Student: The target is a peptidyl-prolyl cis-trans isomerase from a Bacteroidota bacterium: MIFPMKYKTLFLEAGVFALFFFISCSSGGKKYATRPHRQVSEETLIKTNQYLVEKDEERIRKYIKRHGWHMQKTGTGLWYEIYHQGTGPGVLSGKKVTILYTVRLLDGTLVYSSEESGPKVFTVGHGGVESGLEQGILLLRGGDKARFILPPLLAYGVPGDHNKIPPRSVIIYDLEVISVK

The starting minibinder is: QRFADDDDDIEDLMRYVIRIEIQELEEELENAPSDEEKEILRELIRELRNEVGSKPKYYGQEVVPAFFEFAPRR

A model of the two together, with the target as the first chain:
Amino acid sequence: MIFPMKYKTLFLEAGVFALFFFISCSSGGKKYATRPHRQVSEETLIKTNQYLVEKDEERIRKYIKRHGWHMQKTGTGLWYEIYHQGTGPGVLSGKKVTILYTVRLLDGTLVYSSEESGPKVFTVGHGGVESGLEQGILLLRGGDKARFILPPLLAYGVPGDHNKIPPRSVIIYDLEVISVK
Amino acid sequence: QRFADDDDDIEDLMRYVIRIEIQELEEELENAPSDEEKEILRELIRELRNEVGSKPKYYGQEVVPAFFEFAPRR
Repeated sequence: MIFPMKYKTLFLEAGVFALFFFISCSSGGKKYATRPHRQVSEETLIKTNQYLVEKDEERIRKYIKRHGWHMQKTGTGLWYEIYHQGTGPGVLSGKKVTILYTVRLLDGTLVYSSEESGPKVFTVGHGGVESGLEQGILLLRGGDKARFILPPLLAYGVPGDHNKIPPRSVIIYDLEVISVK
Repeated sequence: QRFADDDDDIEDLMRYVIRIEIQELEEELENAPSDEEKEILRELIRELRNEVGSKPKYYGQEVVPAFFEFAPRR
């Protein structure tokens, strides 16, 4: 079972190599050997990822246009729109946030909802939720209603969540911030 | 310390990821709008298949099929 928090930082720009770890121990030497066969496939994996990411973005832009939404994209690739402004406190790192939400796939399939599973409660910056949600919630305040579209890198990546979110899924949050403490 | 088992587990997971990416590229190839884009996709697919082989090649083991059946794509 390997899902160490440390590796998220190493995988930001080259998600294709997220599964291929070259760990050097300082002053110690290496605990394992890698097979050299991967150098040629590294370039191909990068090109493949670039192509697929571009196709995901094309699909996201079509989805936004079809729904008549007015979303902005951050530098990390998160799409967001605050479509109803609340009057509560701004969300900051370290705050405990409670949201009502739905999560859909790009084909419209509802995969998770707070109506079924109850509200989502998390402390901002402490992990335990998708990295795109961690980023997006900082844009909000109590009482806001917002939409996020998370490309796979900001969601559950190539593997998916091994439940209702398939491999390489874009997911769409629709959410309301009901509490910020 | 364990040496071979950890490397084999990483290798197996990487092959699984590559097979997912091949499947994604094959879907894109089916919908590609131009001959130029089709050629790019064919080359990527060929190179990735050479890396993992055209068919599963585990030593009597298979990639877990449930990963391919968790949720259908549209």

Tutor: All structures and binding effects here are computed predictions, not experimental measurements.

Student: What happens in the first trial, with Asp7 to Thr and Phe67 to Tyr in the binder?

Tutor: The predicted effect is negative. Asp7, in helix 1, only grazes the target's Tyr32, and loop residue Phe67 has no stable contact. The variant cannot be placed reliably, and the contacts don't explain why.

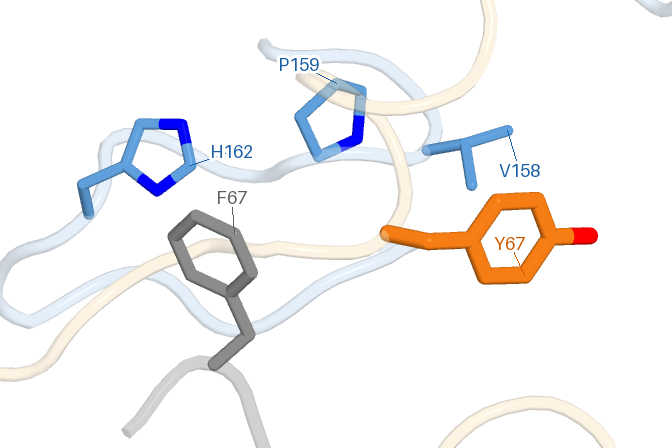
Phe67 to Tyr near the target's Val158, Pro159 and His162, with the old side chain gray, the new one orange and target residues blue. Here and below, any dashes link polar atoms that lie close in one sampled model; only those that persist from model to model count as bonds in the text.

Student: And Phe70 to Leu?

Tutor: Predicted binding is essentially unchanged. The binder shifts, but neither side chain at this loop position keeps in touch with the target.

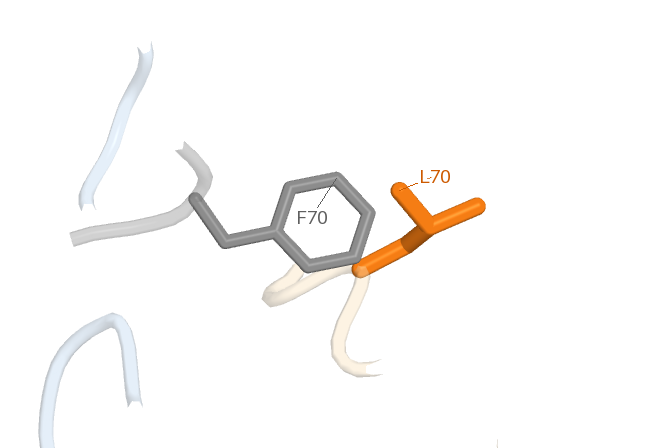
Phe70 to Leu, with no target residue close enough to draw.

Student: What about Glu28 to Arg with Leu48 to Trp?

Tutor: That is a large predicted loss. Glu28, in helix 1, lies against the target's Tyr51 and Lys55 and forms a salt bridge with its Arg59. Leu48, in helix 2, rests on the target's Thr44. The variant has no dependable placement; charge repulsion from Arg or crowding by Trp could be responsible.

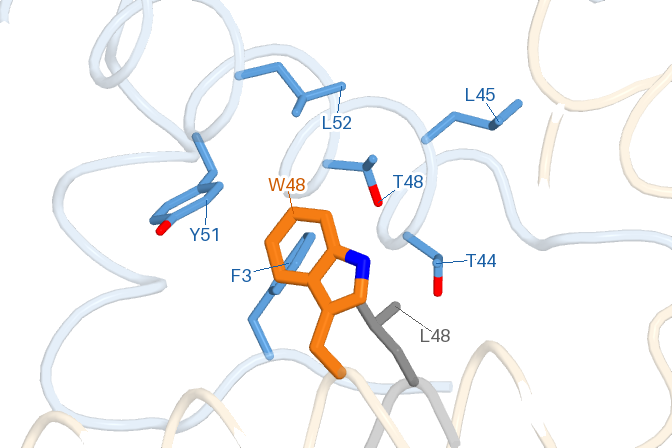
Leu48 to Trp near the target's Thr44, Leu45 and Thr48.

Student: Met14 to Tyr?

Tutor: It is predicted to be harmless, with no clear gain. This helix 1 position trades the target's Arg38 for its Leu45 as the binder shifts, apparently an even exchange.

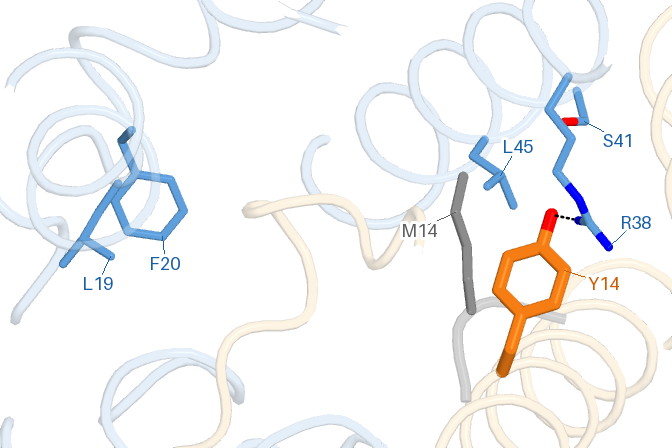
Met14 to Tyr near the target's Arg38 and Leu45.

Student: How do Phe3 to Trp and Glu47 to Thr fare?

Tutor: Predicted binding is reduced. Phe3 sits in a loop with no lasting contact, while Glu47, in helix 2, touches and hydrogen-bonds to the target's Thr44. Thr may be too short for that bond, but the variant's position is too uncertain to tell.

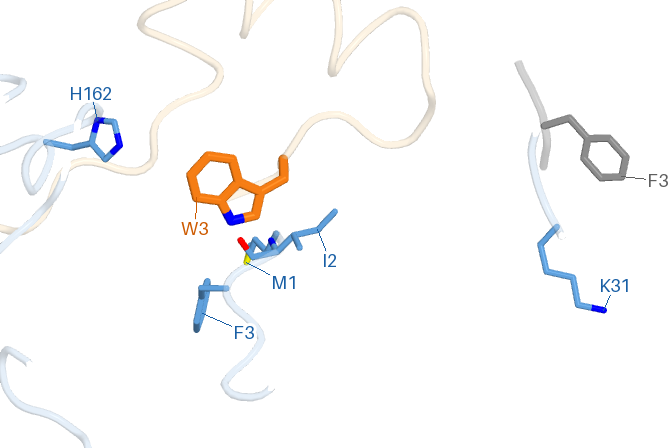
Phe3 to Trp near the target's Met1, Ile2 and Phe3.

Student: What does Glu24 to Leu do?

Tutor: It brings a predicted gain, giving a new best design so far. Glu24, in helix 1, touches the target's Leu52 and forms a salt bridge with its Arg168. Leu keeps only nonpolar contact with Arg168, and the shifted binder also loses contacts from Glu21 to the target's Leu52 and from Glu28 to its Lys55. Perhaps Leu suits arginine's hydrocarbon stem while avoiding the cost of stripping water from a charge.

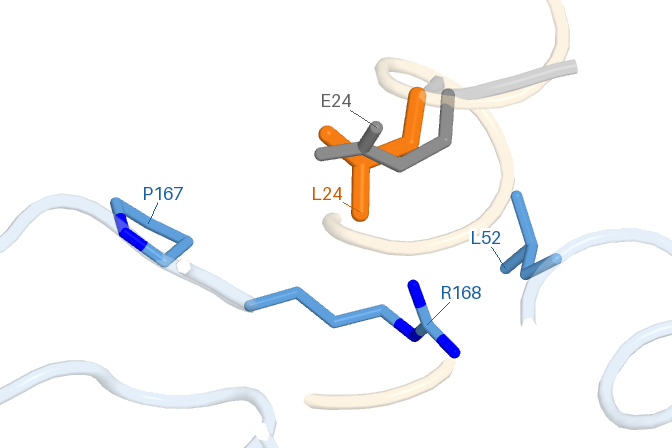
Glu24 to Leu near the target's Leu52, Pro167 and Arg168.

Student: With Leu24 in place, what about Glu51 to Met and Val63 to Glu?

Tutor: The pair is computed to be favorable, and both carry forward. Glu51, in helix 2, touches the target's Gln39 and Val40, hydrogen-bonding to the latter's backbone. Met instead settles against the target's Ser41, Thr44 and Leu45, where a flexible nonpolar chain plausibly fits. Loop position 63 stays out of contact, making Met the likelier cause, though it isn't tested alone.

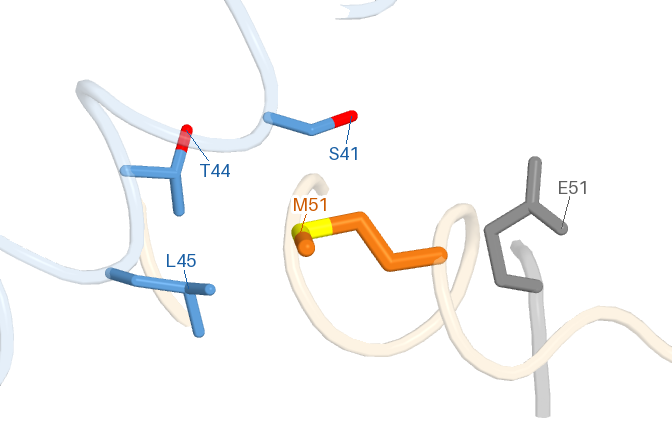
Glu51 to Met near the target's Ser41, Thr44 and Leu45.

Student: Next, Glu37 to Gln and Glu47 to Asp?

Tutor: The predicted effect is strongly negative. Glu37, in helix 2, hydrogen-bonds to the target's Tyr51 and pairs with its Lys55; neutral Gln only brushes them. The shorter Asp47 still touches the target's Thr44 but loses the hydrogen bond. Charge and reach may both matter.

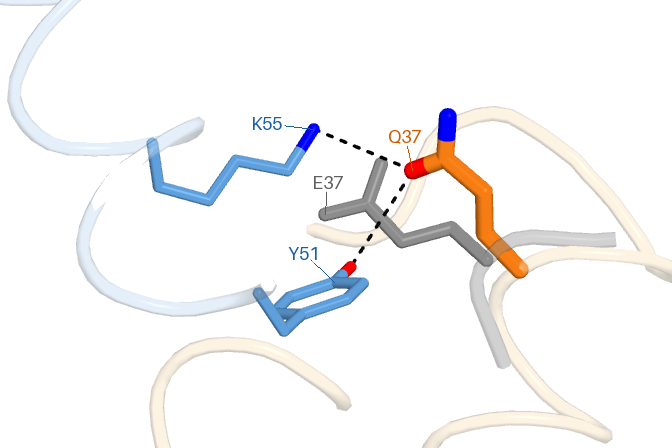
Glu37 to Gln near the target's Tyr51 and Lys55.

Student: And Ile20 to Phe, Glu28 to Trp, Glu47 to Ser and Pro72 to Ser?

Tutor: Predicted binding is greatly reduced. In helix 1, Phe20 keeps the target's Pro167 but loses its Val158. Trp28 covers the target's Tyr51, Lys55 and Arg59 without a salt bridge, and Ser47 loses the hydrogen bond to its Thr44. Ser72, in a loop, skims the target's Gly160 and His162. The added packing apparently cannot offset the losses.

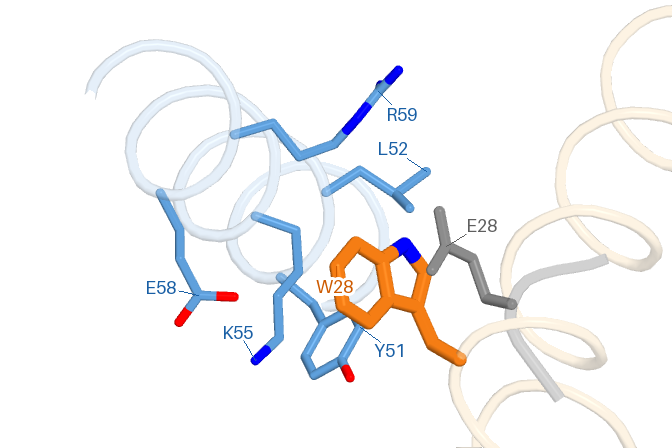
Glu28 to Trp near the target's Tyr51, Lys55 and Arg59.

Student: What about Leu41 to Val, Leu48 to Gln, Ala71 to Ile and Pro72 to Lys?

Tutor: Together they are predicted to be very harmful. In helix 2, Leu41 rests on the target's Tyr51, and Leu48 on its Thr44 and Thr48; neither loop residue has a stable contact. No reliable arrangement emerges, possibly because smaller Val and polar Gln weaken the nonpolar face.

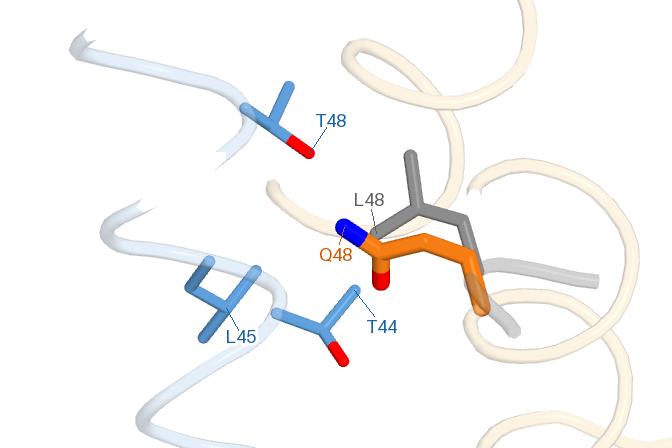
Leu48 to Gln near the target's Thr44, Leu45 and Thr48.

Student: Ile20 to Leu, Leu24 to Tyr, Leu48 to Ile and Met51 to Glu?

Tutor: This set is computed to be highly unfavorable. The original residues all meet the target: Ile20 at Val158 and Pro167, Leu24 at Arg168, and Leu48 and Met51 around Thr44. The variant cannot be positioned with confidence. Altered shapes or the restored charge could each contribute.

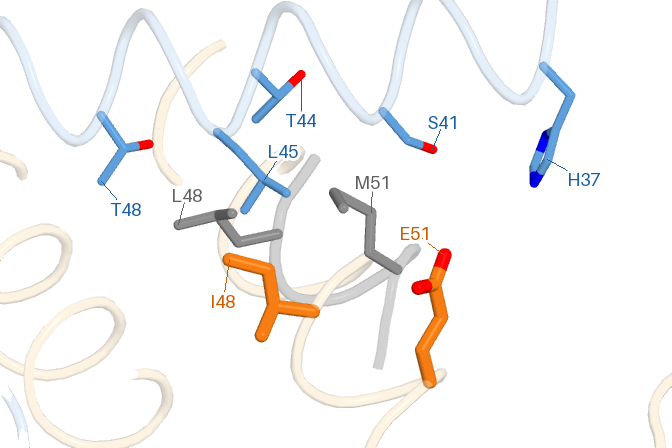
Met51 to Glu and Leu48 to Ile near the target's Ser41, Thr44, Leu45 and Thr48.

Student: How about Glu28 to Leu with Pro72 to Gln?

Tutor: The predicted loss is large. Leu28 still touches the target's Tyr51 but cannot pair with its Arg59. Gln72 gains contact with the target's Pro159 and a hydrogen bond to its Gly160 backbone, and Glu21 regains its Leu52. The missing salt bridge may outweigh these additions.

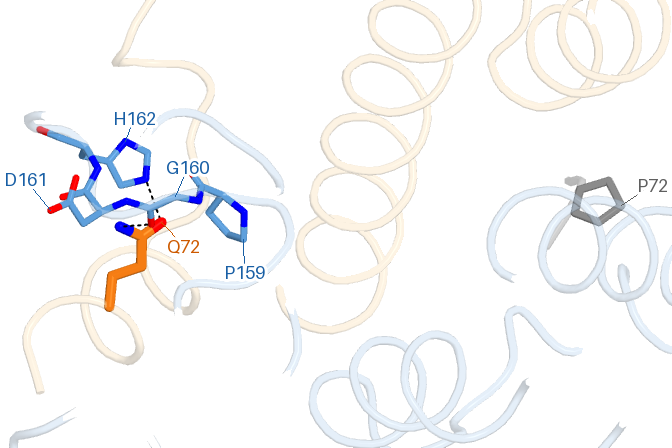
Pro72 to Gln near the target's Pro159 and Gly160.

Student: And Met51 to Asp, Glu69 to Tyr, Phe70 to Trp and Ala71 to Gln?

Tutor: Predicted binding is sharply reduced. Asp51 leaves Met's patch for the target's Gln39 and Val40. The binder's Ile18 moves from the target's Leu45 to its Val40, and Glu47 loses its packing against the target's Thr44. In the loop, Tyr69 reaches the target's His162, Gln71 grazes its Tyr156 and Trp70 stays free. Losing the nonpolar contact at 51 is a plausible cause.

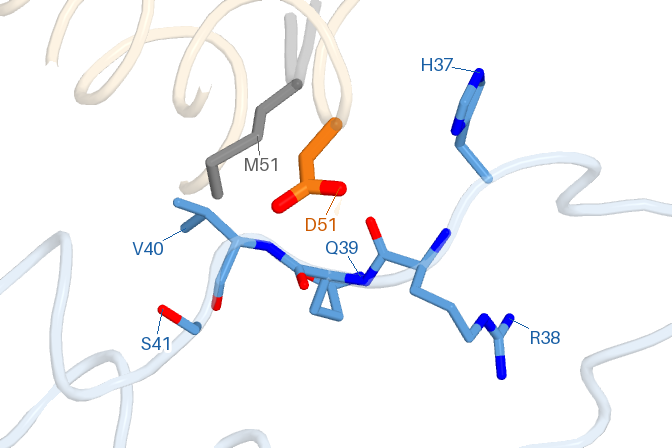
Met51 to Asp near the target's Gln39, Val40 and Ser41.

Student: What about Asp9 to Glu, Glu21 to Leu, Asn50 to Glu and Glu69 to Tyr?

Tutor: Predicted binding is improved, and all four join the best design so far. Glu21, in helix 1, touches the target's Thr48; Leu keeps that and adds its Val158, although Ile18 loses the target's Leu45. Positions 9 and 50, in the helices, and 69 make no stable contact before or after. Leu probably suits these uncharged neighbors, but its contribution isn't isolated.

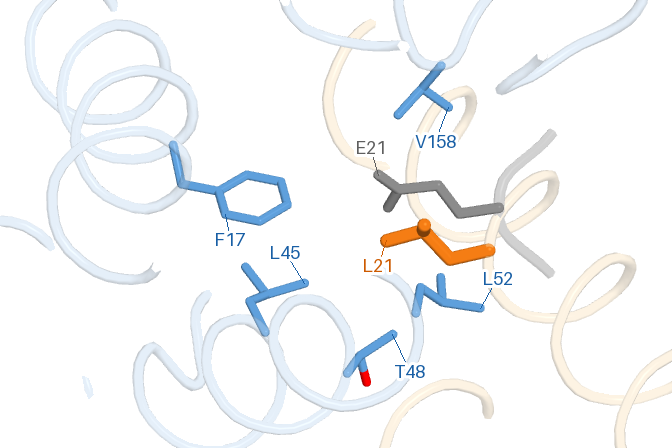
Glu21 to Leu near the target's Thr48 and Val158.

Student: And Leu24 to Ile, Glu28 to Leu, Leu41 to Phe and Tyr69 to Ser?

Tutor: The predicted effect is heavily negative, and the binder sits differently. Ile24 and Phe41 keep the target's Arg168 and Tyr51, respectively, and Ser69 meets its Phe22. Leu28 loses the target's Tyr51 and Arg59, only brushing its Leu52, which again suggests that the salt bridge matters.

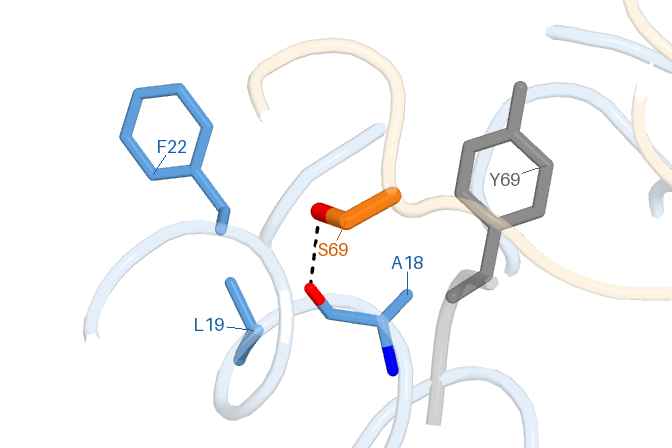
Tyr69 to Ser near the target's Ala18, Leu19 and Phe22.

Student: Which design is best overall?

Tutor: The one with Glu9, Leu21, Leu24, Glu50, Met51, Glu63 and Tyr69. Its predicted binding is greatly improved over the start, and its interface is modelled with confidence: QRFADDDDEIEDLMRYVIRILIQLLEEELENAPSDEEKEILRELIRELREMVGSKPKYYGQEEVPAFFYFAPRR

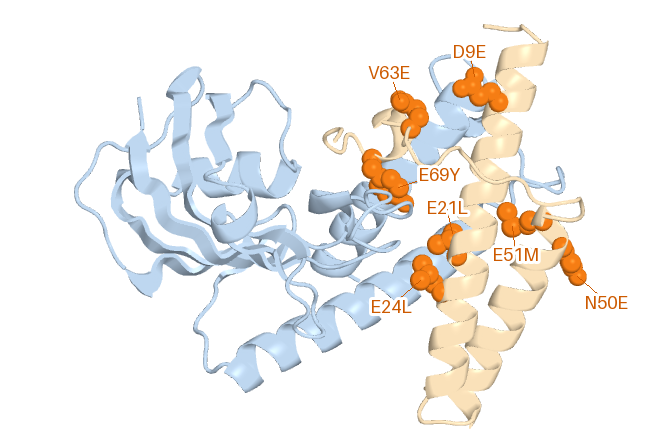
The final complex, with the target pale blue, the binder pale orange and the replaced side chains as orange spheres.

Student: So what does this target want from a binder?

Tutor: The predictions favor a nonpolar face across both helices. In helix 1, Val17, Ile20, Leu21, Leu24 and Leu25 cover the target's Thr48, Tyr51, Leu52, Val158, Pro167 and Arg168. In helix 2, Leu41 meets the target's Tyr51, while Leu48 and Met51 gather around its Thr44. The binder's Phe68 adds loop contact with the target's Val16, Phe20 and Pro159.

They also favor glutamates at 28, 37 and 47, facing the target's Arg59, Lys55 and Thr44, respectively. They argue against replacing those glutamates, putting an acid at 51, reshaping Leu48 or trading helix contacts for loop contacts. These cautions come from combined replacements, so each position's share remains uncertain.